Researcher: The binder covers a stretch of β-sheet and its adjoining loops on a PaaI family thioesterase from Bacillales. It starts as a helical minibinder of 84 residues.

Target sequence: MKTDTDYLDWLKDHFESSPYWKTLGISFHSLEKGDVCVKLVVTEKVKNINNTLHGGAIVSLLDVAISSTLRSLQPELVTTVSLTTNFINPAKLGKTVYATANVVSSKSRIQYVESEVLDEDGLIIANAVGVFSLIKKKD

Starting binder: DEEELRAYGREVGRRAQEYVRRAPGMNLAELAIAMKYLRRYARRYREATRGRPRLRRFARRLLRRLERAYRRLDREVRARRARR

Co-folded model of the target and the binder:
């Protein structure tokens, strides 16, 4: 209890203070072991020329939903091996989008994962399947 | 072990109750995500307690609570869509 809660509190601060999360405006909507939701507001900084959420920001949100989910399950660092993305619907300027992830299968260090992004109305914006690798914990 | 599964069950039960309490203030994405997690909790718990007779009654009670929470959130989603 105490150690899990302390770790998740640390993890929240660790990710939310990172320069990339701050640059994109990513934060946790919720953070529980294995069940993580990250969010992002579609601001001028992350829009494309058509005033919808930039595809690169969508991929970033899918990736961080996966990495933060894996880090909530165990302390090992993670690295992206592959992330195959479908861009399904645009997310309009001013909207908040939410990303979640699911571990489909875990084989030793190799994690088979999926992720999706929804807008405030529950419309699917994007989904992805990926392979991530756990790396030995830093000393 | 059995005590860890009971403690986890109590924890997800608390989360389900929290989702129900917060549902009127959630947007449609938040409701959808909470409903997805309720199904995930139910699936994981059913699998983790399969073949454990001492946990059978506790698991059935928990699974019924998770289903009630899911249906409550589903009612909220339906109510919002009906207002359009």
């Amino acid at each position: 209890m105490k150690t899990d809660t302390d770790y998740l509190d640390w993890l929240k601060d660790h990710f939310e203070s990172s320069p990339y999360w701050k640059t994109l405006g990513i934060s946790f909507h919720s953070l529980e072991k294995g069940d993580v939701c990250v969010k992002l507001v579609v601001t001028e900084k992350v829009k494309n020329i058509n005033n919808t959420l930039h595809g690169g920001a969508i991929v970033s949100l899918l990736d961080v939903a996966i990495s933060s989910t894996l880090r909530s399950l165990q302390p090992e660092l993670v690295t992206t091996v592959s992330l195959t993305t479908n861009f399904i619907n645009p997310a309009k300027l001013g909207k908040t989008v939410y990303a979640t992830a699911n571990v489909v299968s875990s084989k030793s260090r190799i994690q088979y994962v999926e992720s999706e992004v929804l807008d405030e109305d529950g419309l699917i914006i994007a989904n992805a399947v990926g392979v991530f690798s756990l790396i030995k914990k830093k000393d | 072990d059995e005590e860890e599964l009971r403690a986890y069950g109590r924890e997800v039960g608390r989360r389900a109750q929290e989702y129900v309490r917060r549902a009127p203030g959630m947007n449609l994405a938040e409701l959808a995500i909470a409903m997805k997690y309720l199904r995930r909790y139910a699936r994981r718990y059913r699998e983790a307690t399969r073949g454990r007779p001492r946990l059978r009654r506790f698991a059935r009670r928990l699974l019924r609570r998770l289903e009630r929470a899911y249906r409550r959130l589903d009612r909220e989603v339906r109510a919002r869509r009906a207002r359009r």

What does that surface offer?

Modeller: An acidic rim, including Glu32, Asp35, Glu120 and Asp121, surrounds the target's Tyr98 and Thr100, with His29 nearby. The binder's second helix makes most of the contacts. All structures and binding changes here come from computer prediction, not laboratory measurement.

Researcher: Take R15Y. In the binder's first helix, Arg15 forms salt bridges with the target's Glu32 and Asp35. What does tyrosine do?

Modeller: The design is predicted to bind worse. Tyr15 still lies against Glu32 and hydrogen bonds to it, but a neutral side chain probably cannot replace the charge pairing. The starting design remains the baseline, which changes only when a swap improves on it.

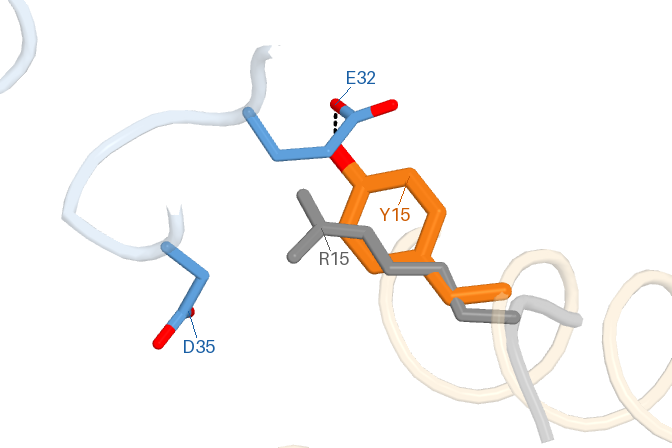
R15Y beside the target's Glu32 and Asp35, with the old side chain gray, the new one orange and target residues blue. Dashes in these pictures mark polar contacts in a single prediction; the discussion ignores those that don't recur across predictions.

Researcher: What about Y41R, in the second helix? The binder's Tyr41 only grazes the target's Asp35.

Modeller: Predicted affinity is about the same. Arg41 gains a salt bridge to Asp35 and a hydrogen bond to the backbone of the target's Lys33. Other contacts weaken, including the binder's Arg15 resting against Glu32, so gains and losses may cancel.

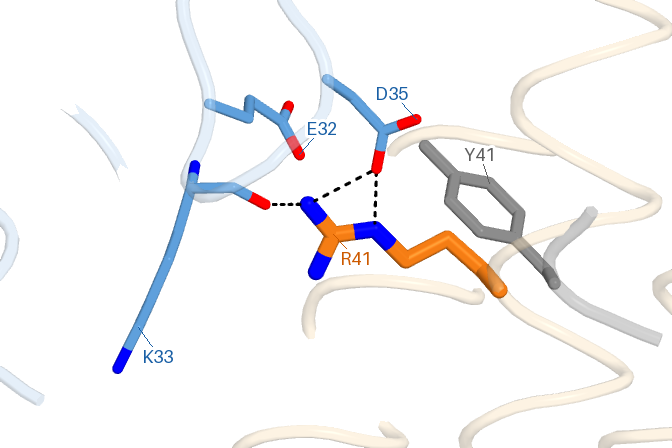
R41 in the Y41R swap, with the target's Glu32, Lys33 and Asp35.

Researcher: R81N is in the third helix, where the binder's Arg81 brushes the target's Asp121.

Modeller: Predicted binding hardly changes. Asn81 makes no lasting contact with the target, which suggests the original touch contributes little.

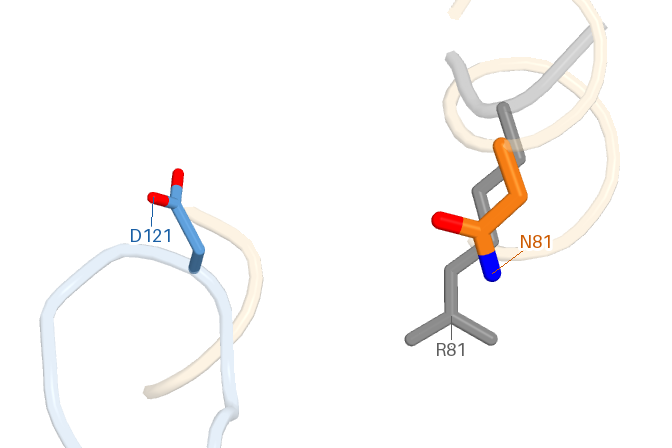
R81N near the target's Asp121.

Researcher: And R40V? In the second helix, Arg40 forms a salt bridge with the target's Asp35, hydrogen bonds to the Ala101 backbone and rests against Asn102.

Modeller: Predicted affinity decreases. Val40 holds none of those contacts, and the binder's Arg44 also loses its salt bridge to Asp35. A nonpolar side chain seems a poor neighbour for that carboxylate.

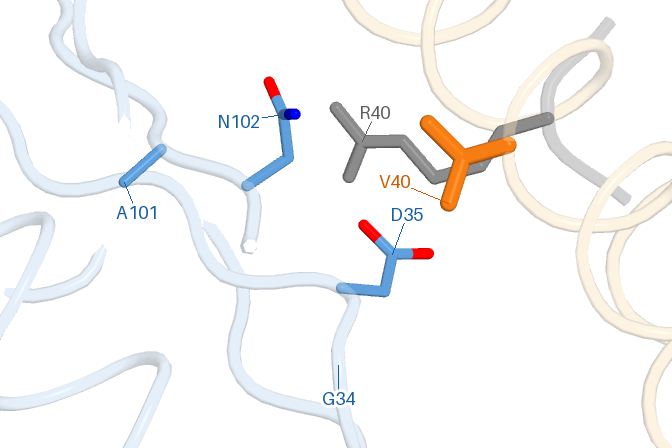
R40V with the target's Gly34, Asp35, Ala101 and Asn102.

Researcher: L28H sits at the start of the second helix. Leu28 lies against the target's Asp121 and makes a backbone-to-backbone hydrogen bond with Glu120.

Modeller: The design is predicted to bind about as well as the baseline. His28 keeps both interactions. The hydrogen bond uses only main-chain atoms, which may explain the tolerance.

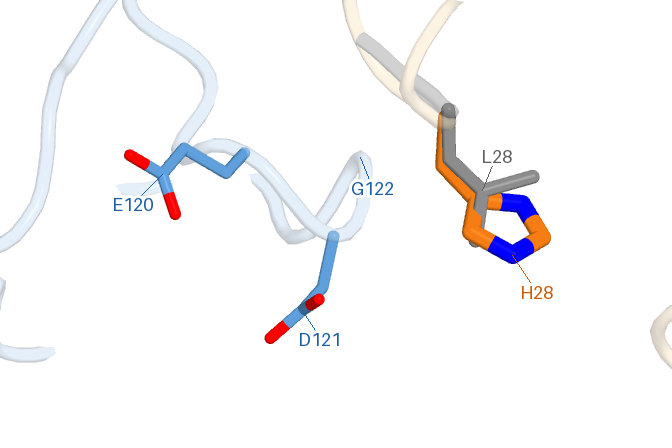
L28H beside the target's Glu120, Asp121 and Gly122.

Researcher: R40S again replaces the arginine that reaches the target's Asp35, Ala101 and Asn102. How does serine fare?

Modeller: Predicted affinity holds roughly level. Ser40 gives up the long reach but hydrogen bonds to Asp35. Set beside valine, this suggests that a polar partner for Asp35 matters more here than length or charge.

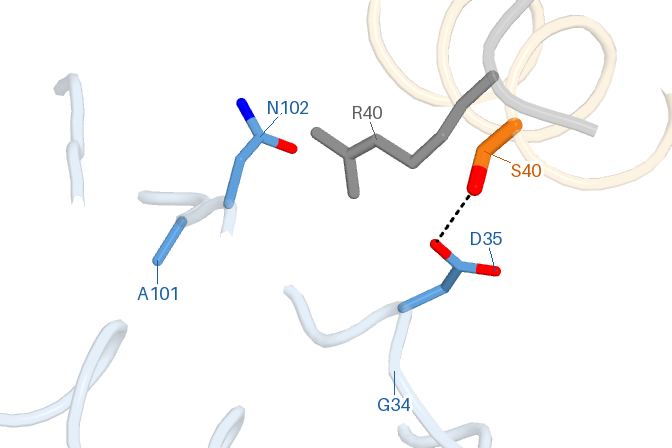
R40S with the target's Gly34, Asp35, Ala101 and Asn102.

Researcher: R14E reverses a charge in the first helix. The binder's Arg14 has no stable contact with the target.

Modeller: This design is predicted to bind better, and it becomes the baseline. Glu14 makes no stable contact either, so the contacts don't explain the gain. An effect on the binder's own helices is possible, but that is a guess.

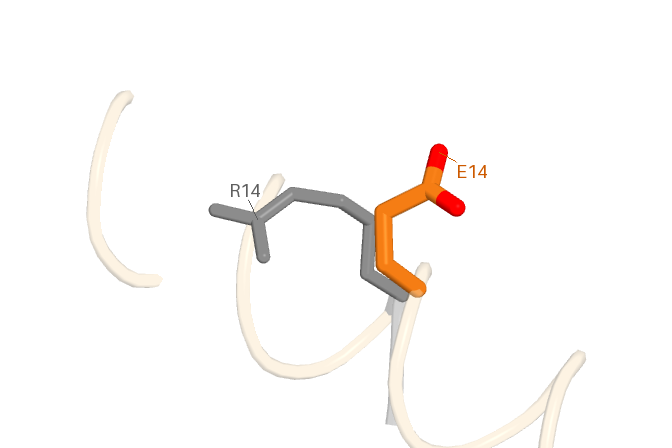
R14E, with no target residue close enough to be drawn.

Researcher: With Glu14 in place, what about R15H? The binder's Arg15 now rests against the target's Glu32 and forms a salt bridge with it.

Modeller: Predicted affinity falls. His15 only skims Glu32. Histidine is shorter and mostly uncharged, so, as with tyrosine, the missing salt bridge is the likely cost.

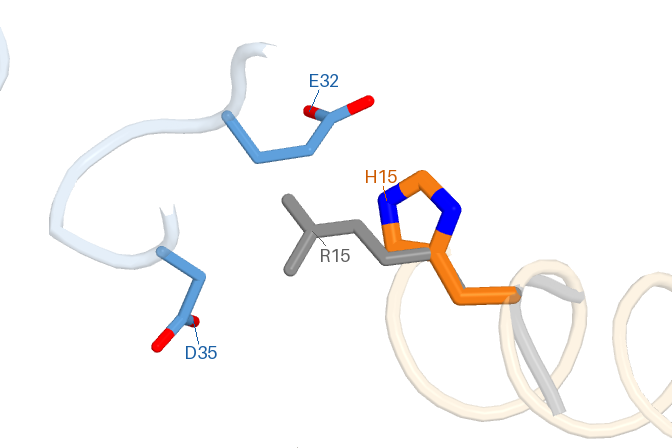
R15H near the target's Glu32 and Asp35.

Researcher: A29S adds a hydroxyl early in the second helix. The binder's Ala29 nestles against the target's Tyr98, Leu118 and Glu120, and its backbone hydrogen bonds to that of Glu120.

Modeller: It is predicted to bind far worse. Ser29 keeps the Glu120 bond and adds one to the target's Asp119 backbone, but loses Leu118. The binder's Glu30 also loses its hydrogen bond to the target's His29. Burying a hydroxyl in this snug, partly nonpolar spot may cost more than the new bond repays.

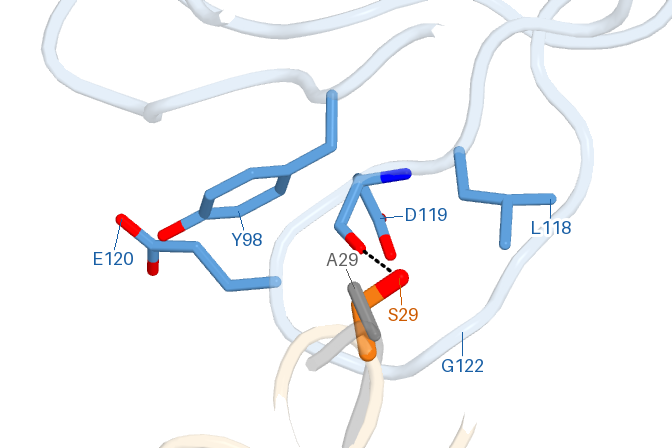
A29S among the target's Tyr98, Leu118, Asp119, Glu120 and Gly122.

Researcher: Next door is E30F. The binder's Glu30 hydrogen bonds to the target's His29 and lies against both His29 and Tyr98.

Modeller: Predicted affinity decreases sharply. The binder has no reliable placement on the target, so new contacts can't be read. A bulky ring may not fit where the slender, polar glutamate does.

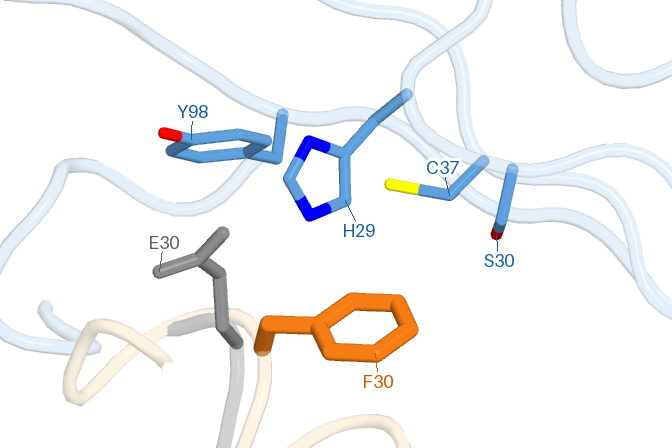
E30F with the target's His29, Ser30, Cys37 and Tyr98.

Researcher: What does A29T do to the binder alanine tucked against the target's Tyr98, Leu118 and Glu120?

Modeller: The design is predicted to bind worse, though the drop is smaller than with serine. Thr29 keeps those neighbours and adds hydrogen bonds to the target backbone at Asp119, Glu120 and Gly122. Again the binder's Glu30 loses its bond to His29. Since threonine is larger than serine, polarity looks a likelier problem than size alone, with its methyl group perhaps softening the loss.

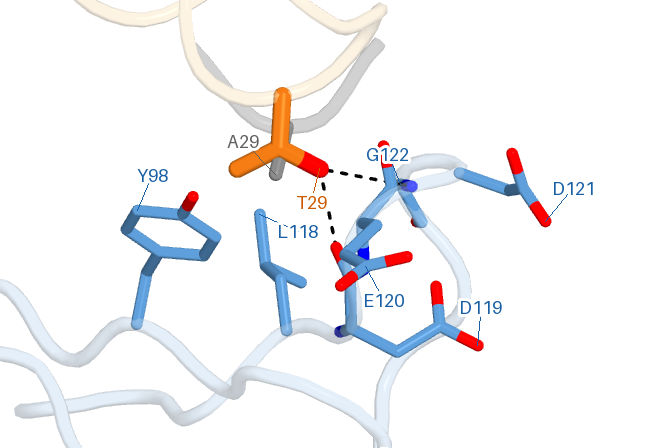
A29T among the target's Tyr98, Leu118, Asp119, Glu120, Asp121 and Gly122.

Researcher: E30D keeps the charge but shortens the binder side chain that meets the target's His29 and Tyr98.

Modeller: Predicted affinity decreases. Asp30 still hydrogen bonds to His29 but no longer reaches Tyr98. The binder's Ile33 loses Tyr98 too, and its Ala29 loses Leu118. Glutamate's length may be what lets this part of the helix sit well.

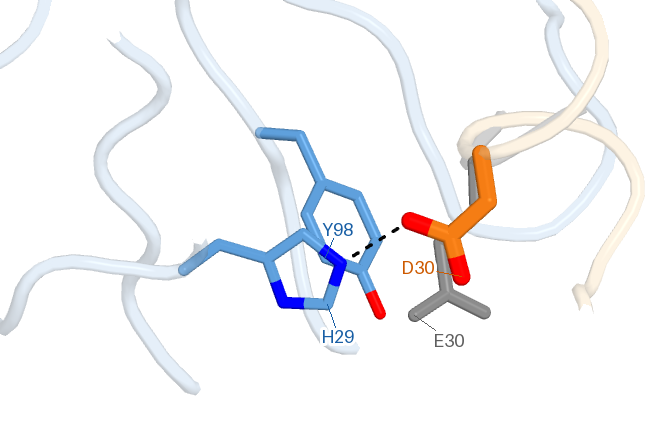
E30D beside the target's His29 and Tyr98.

Researcher: And E30Y, a ring with a hydroxyl, in place of that glutamate against the target's His29 and Tyr98?

Modeller: It is predicted to bind much worse. As with phenylalanine, the predicted complex is too uncertain to interpret. The hydroxyl doesn't rescue it, consistent with an aromatic ring being unsuited to this position.

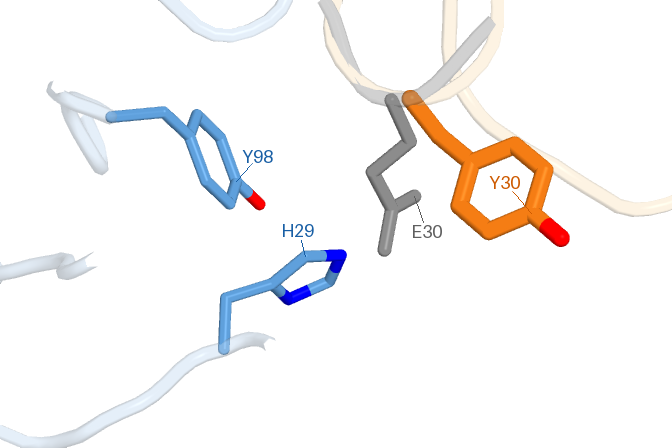
E30Y with the target's His29 and Tyr98.

Researcher: Y37H is midway along the second helix. The binder's Tyr37 rests on the target's Asp35 and hydrogen bonds to the Val36 backbone.

Modeller: The predicted affinity goes down. His37 stays against Asp35 but lacks the Val36 bond, and the binder's Glu30 loses its bond to the target's His29. The smaller, more polar ring may cover this part of the sheet less well.

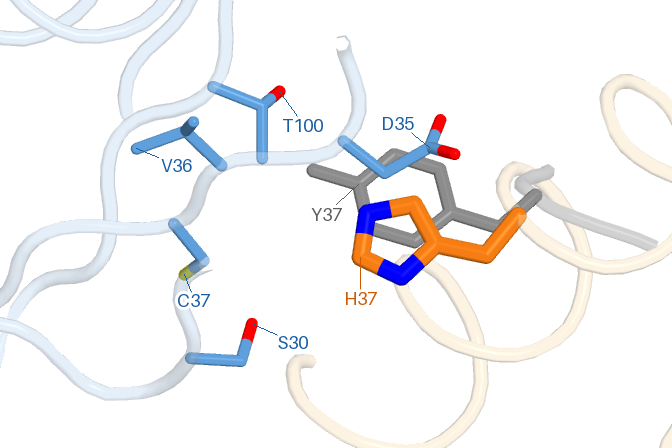
Y37H with the target's Ser30, Asp35, Val36, Cys37 and Thr100.

Researcher: Y41L replaces the binder tyrosine that lightly touches the target's Asp35, this time with a nonpolar side chain.

Modeller: That design is predicted to bind worse. Leu41 has no persistent target contact, and the binder's hydrogen bonds from Glu30 to His29 and from Lys36 to Thr100 disappear. Since arginine is tolerated, this position beside the acidic rim may prefer a polar group.

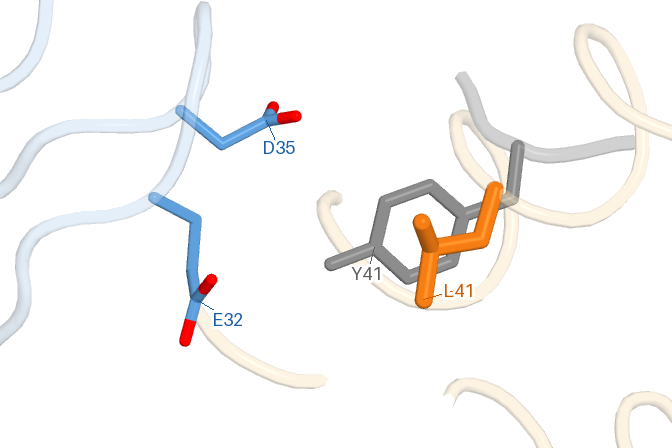
Y41L near the target's Glu32 and Asp35.

Researcher: Y37F removes the hydroxyl from the binder's Tyr37, which lies on the target's Asp35 and bonds to the Val36 backbone.

Modeller: Predicted affinity increases, and this becomes the baseline, with Glu14 retained. Phe37 loses the hydrogen bond but lies against both Asp35 and the target's Thr100, while the binder's Ala29 slips away from Leu118. Histidine loses the same hydrogen bond and fares worse, so the benefit probably comes from a nonpolar ring settling onto the sheet.

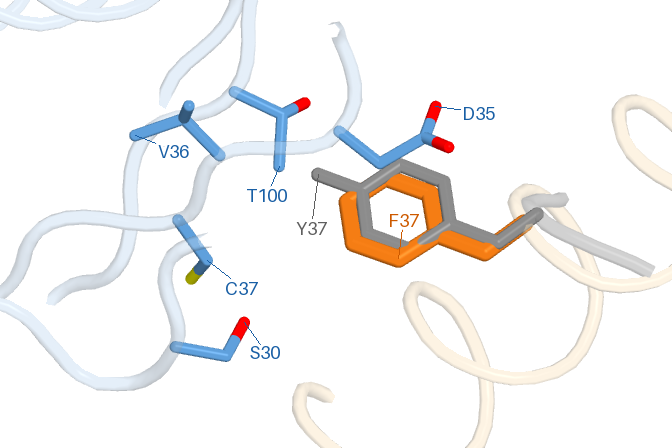
Y37F with the target's Ser30, Asp35, Val36, Cys37 and Thr100.

Researcher: What about R44L? Late in the second helix, the binder's Arg44 forms a salt bridge with the target's Asp35.

Modeller: Compared with the new baseline, it is predicted to bind worse. Leu44 makes no sustained target contact, and the binder's Arg40 loses its bond to the Ala101 backbone. Some packing appears elsewhere, but apparently doesn't make up for the lost charge pair.

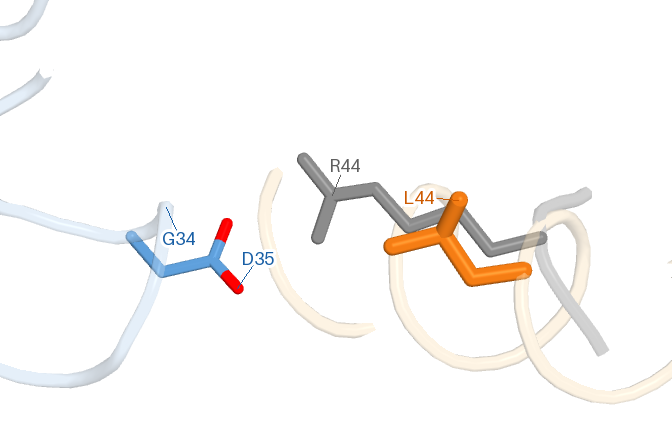
R44L near the target's Gly34 and Asp35.

Researcher: I33V trims a side chain in the second helix. The binder's Ile33 sits against the target's Cys37, Tyr98 and Thr100.

Modeller: Predicted affinity is essentially unchanged, so isoleucine stays. Val33 keeps Cys37 and Thr100 but loses Tyr98, while the binder's Glu30 moves its hydrogen bond from His29 to Tyr98. A smaller branched, nonpolar residue seems enough here.

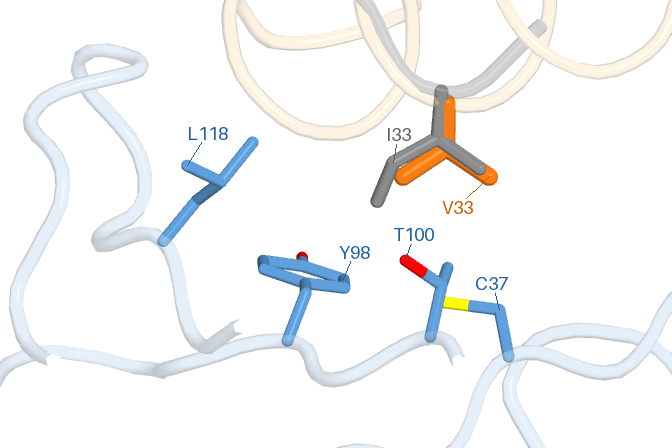
I33V with the target's Cys37, Tyr98, Thr100 and Leu118.

Researcher: E30Q keeps the length but removes the charge of the binder's Glu30, which bonds to the target's His29 and lies against Tyr98.

Modeller: The design is predicted to bind worse. Gln30 touches both residues but hydrogen bonds to Tyr98 instead of His29. The valine design makes the same switch without penalty, so the missing negative charge may matter more than that particular bond.

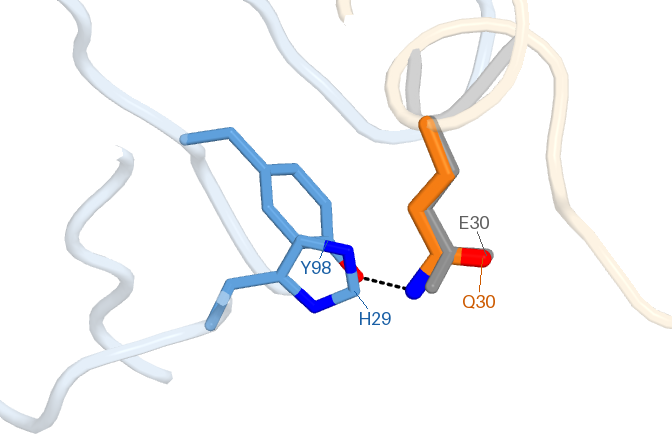
E30Q beside the target's His29 and Tyr98.

Researcher: Which design is best overall?

Modeller: The one carrying R14E and Y37F. It is predicted to bind far better than the starting design, and its modelled interface is confident.

Final binder: DEEELRAYGREVGERAQEYVRRAPGMNLAELAIAMKFLRRYARRYREATRGRPRLRRFARRLLRRLERAYRRLDREVRARRARR

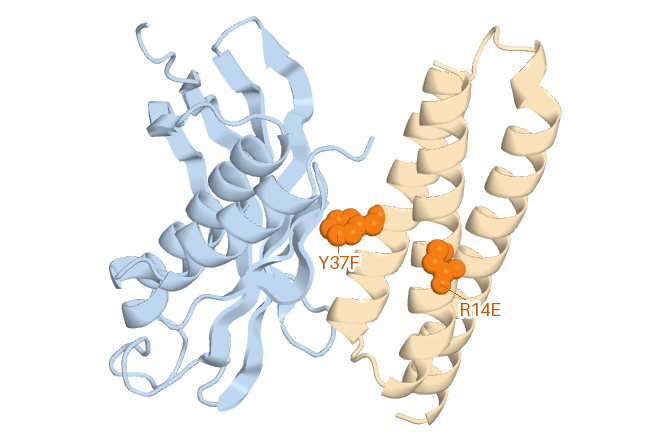
The whole final complex, with the target pale blue, the binder pale orange and the side chains that differ from the start as orange spheres.

Researcher: What does this target want from a binder?

Modeller: The predictions favor a nonpolar centre on the second helix, with charged or polar edges. On the binder, that means a small alanine at 29 against the target's Tyr98 and Glu120, isoleucine or valine at 33 over Cys37 and Thr100, and phenylalanine at 37 against Asp35 and Thr100. Position 30 favors glutamate, apparently for both its length and its charge, beside the target's His29 and Tyr98.

Along the acidic rim, they favor the binder's Arg15 facing Glu32 and Arg44 facing Asp35, with side chains able to hydrogen bond at 40 and 41. The binder's Asn27 and Lys36 also make polar contacts, but remain untested. Positions 28 and 81 tolerate the swaps tried, and Glu14 is favored for reasons the contacts leave open.

The predictions argue most strongly against serine at binder position 29 and aromatic rings at 30. They also disfavor threonine at 29, aspartate or glutamine at 30, histidine at 37, neutral rings at 15, and aliphatic residues at 40, 41 or 44. Extra hydrogen bonds alone don't ensure higher predicted affinity.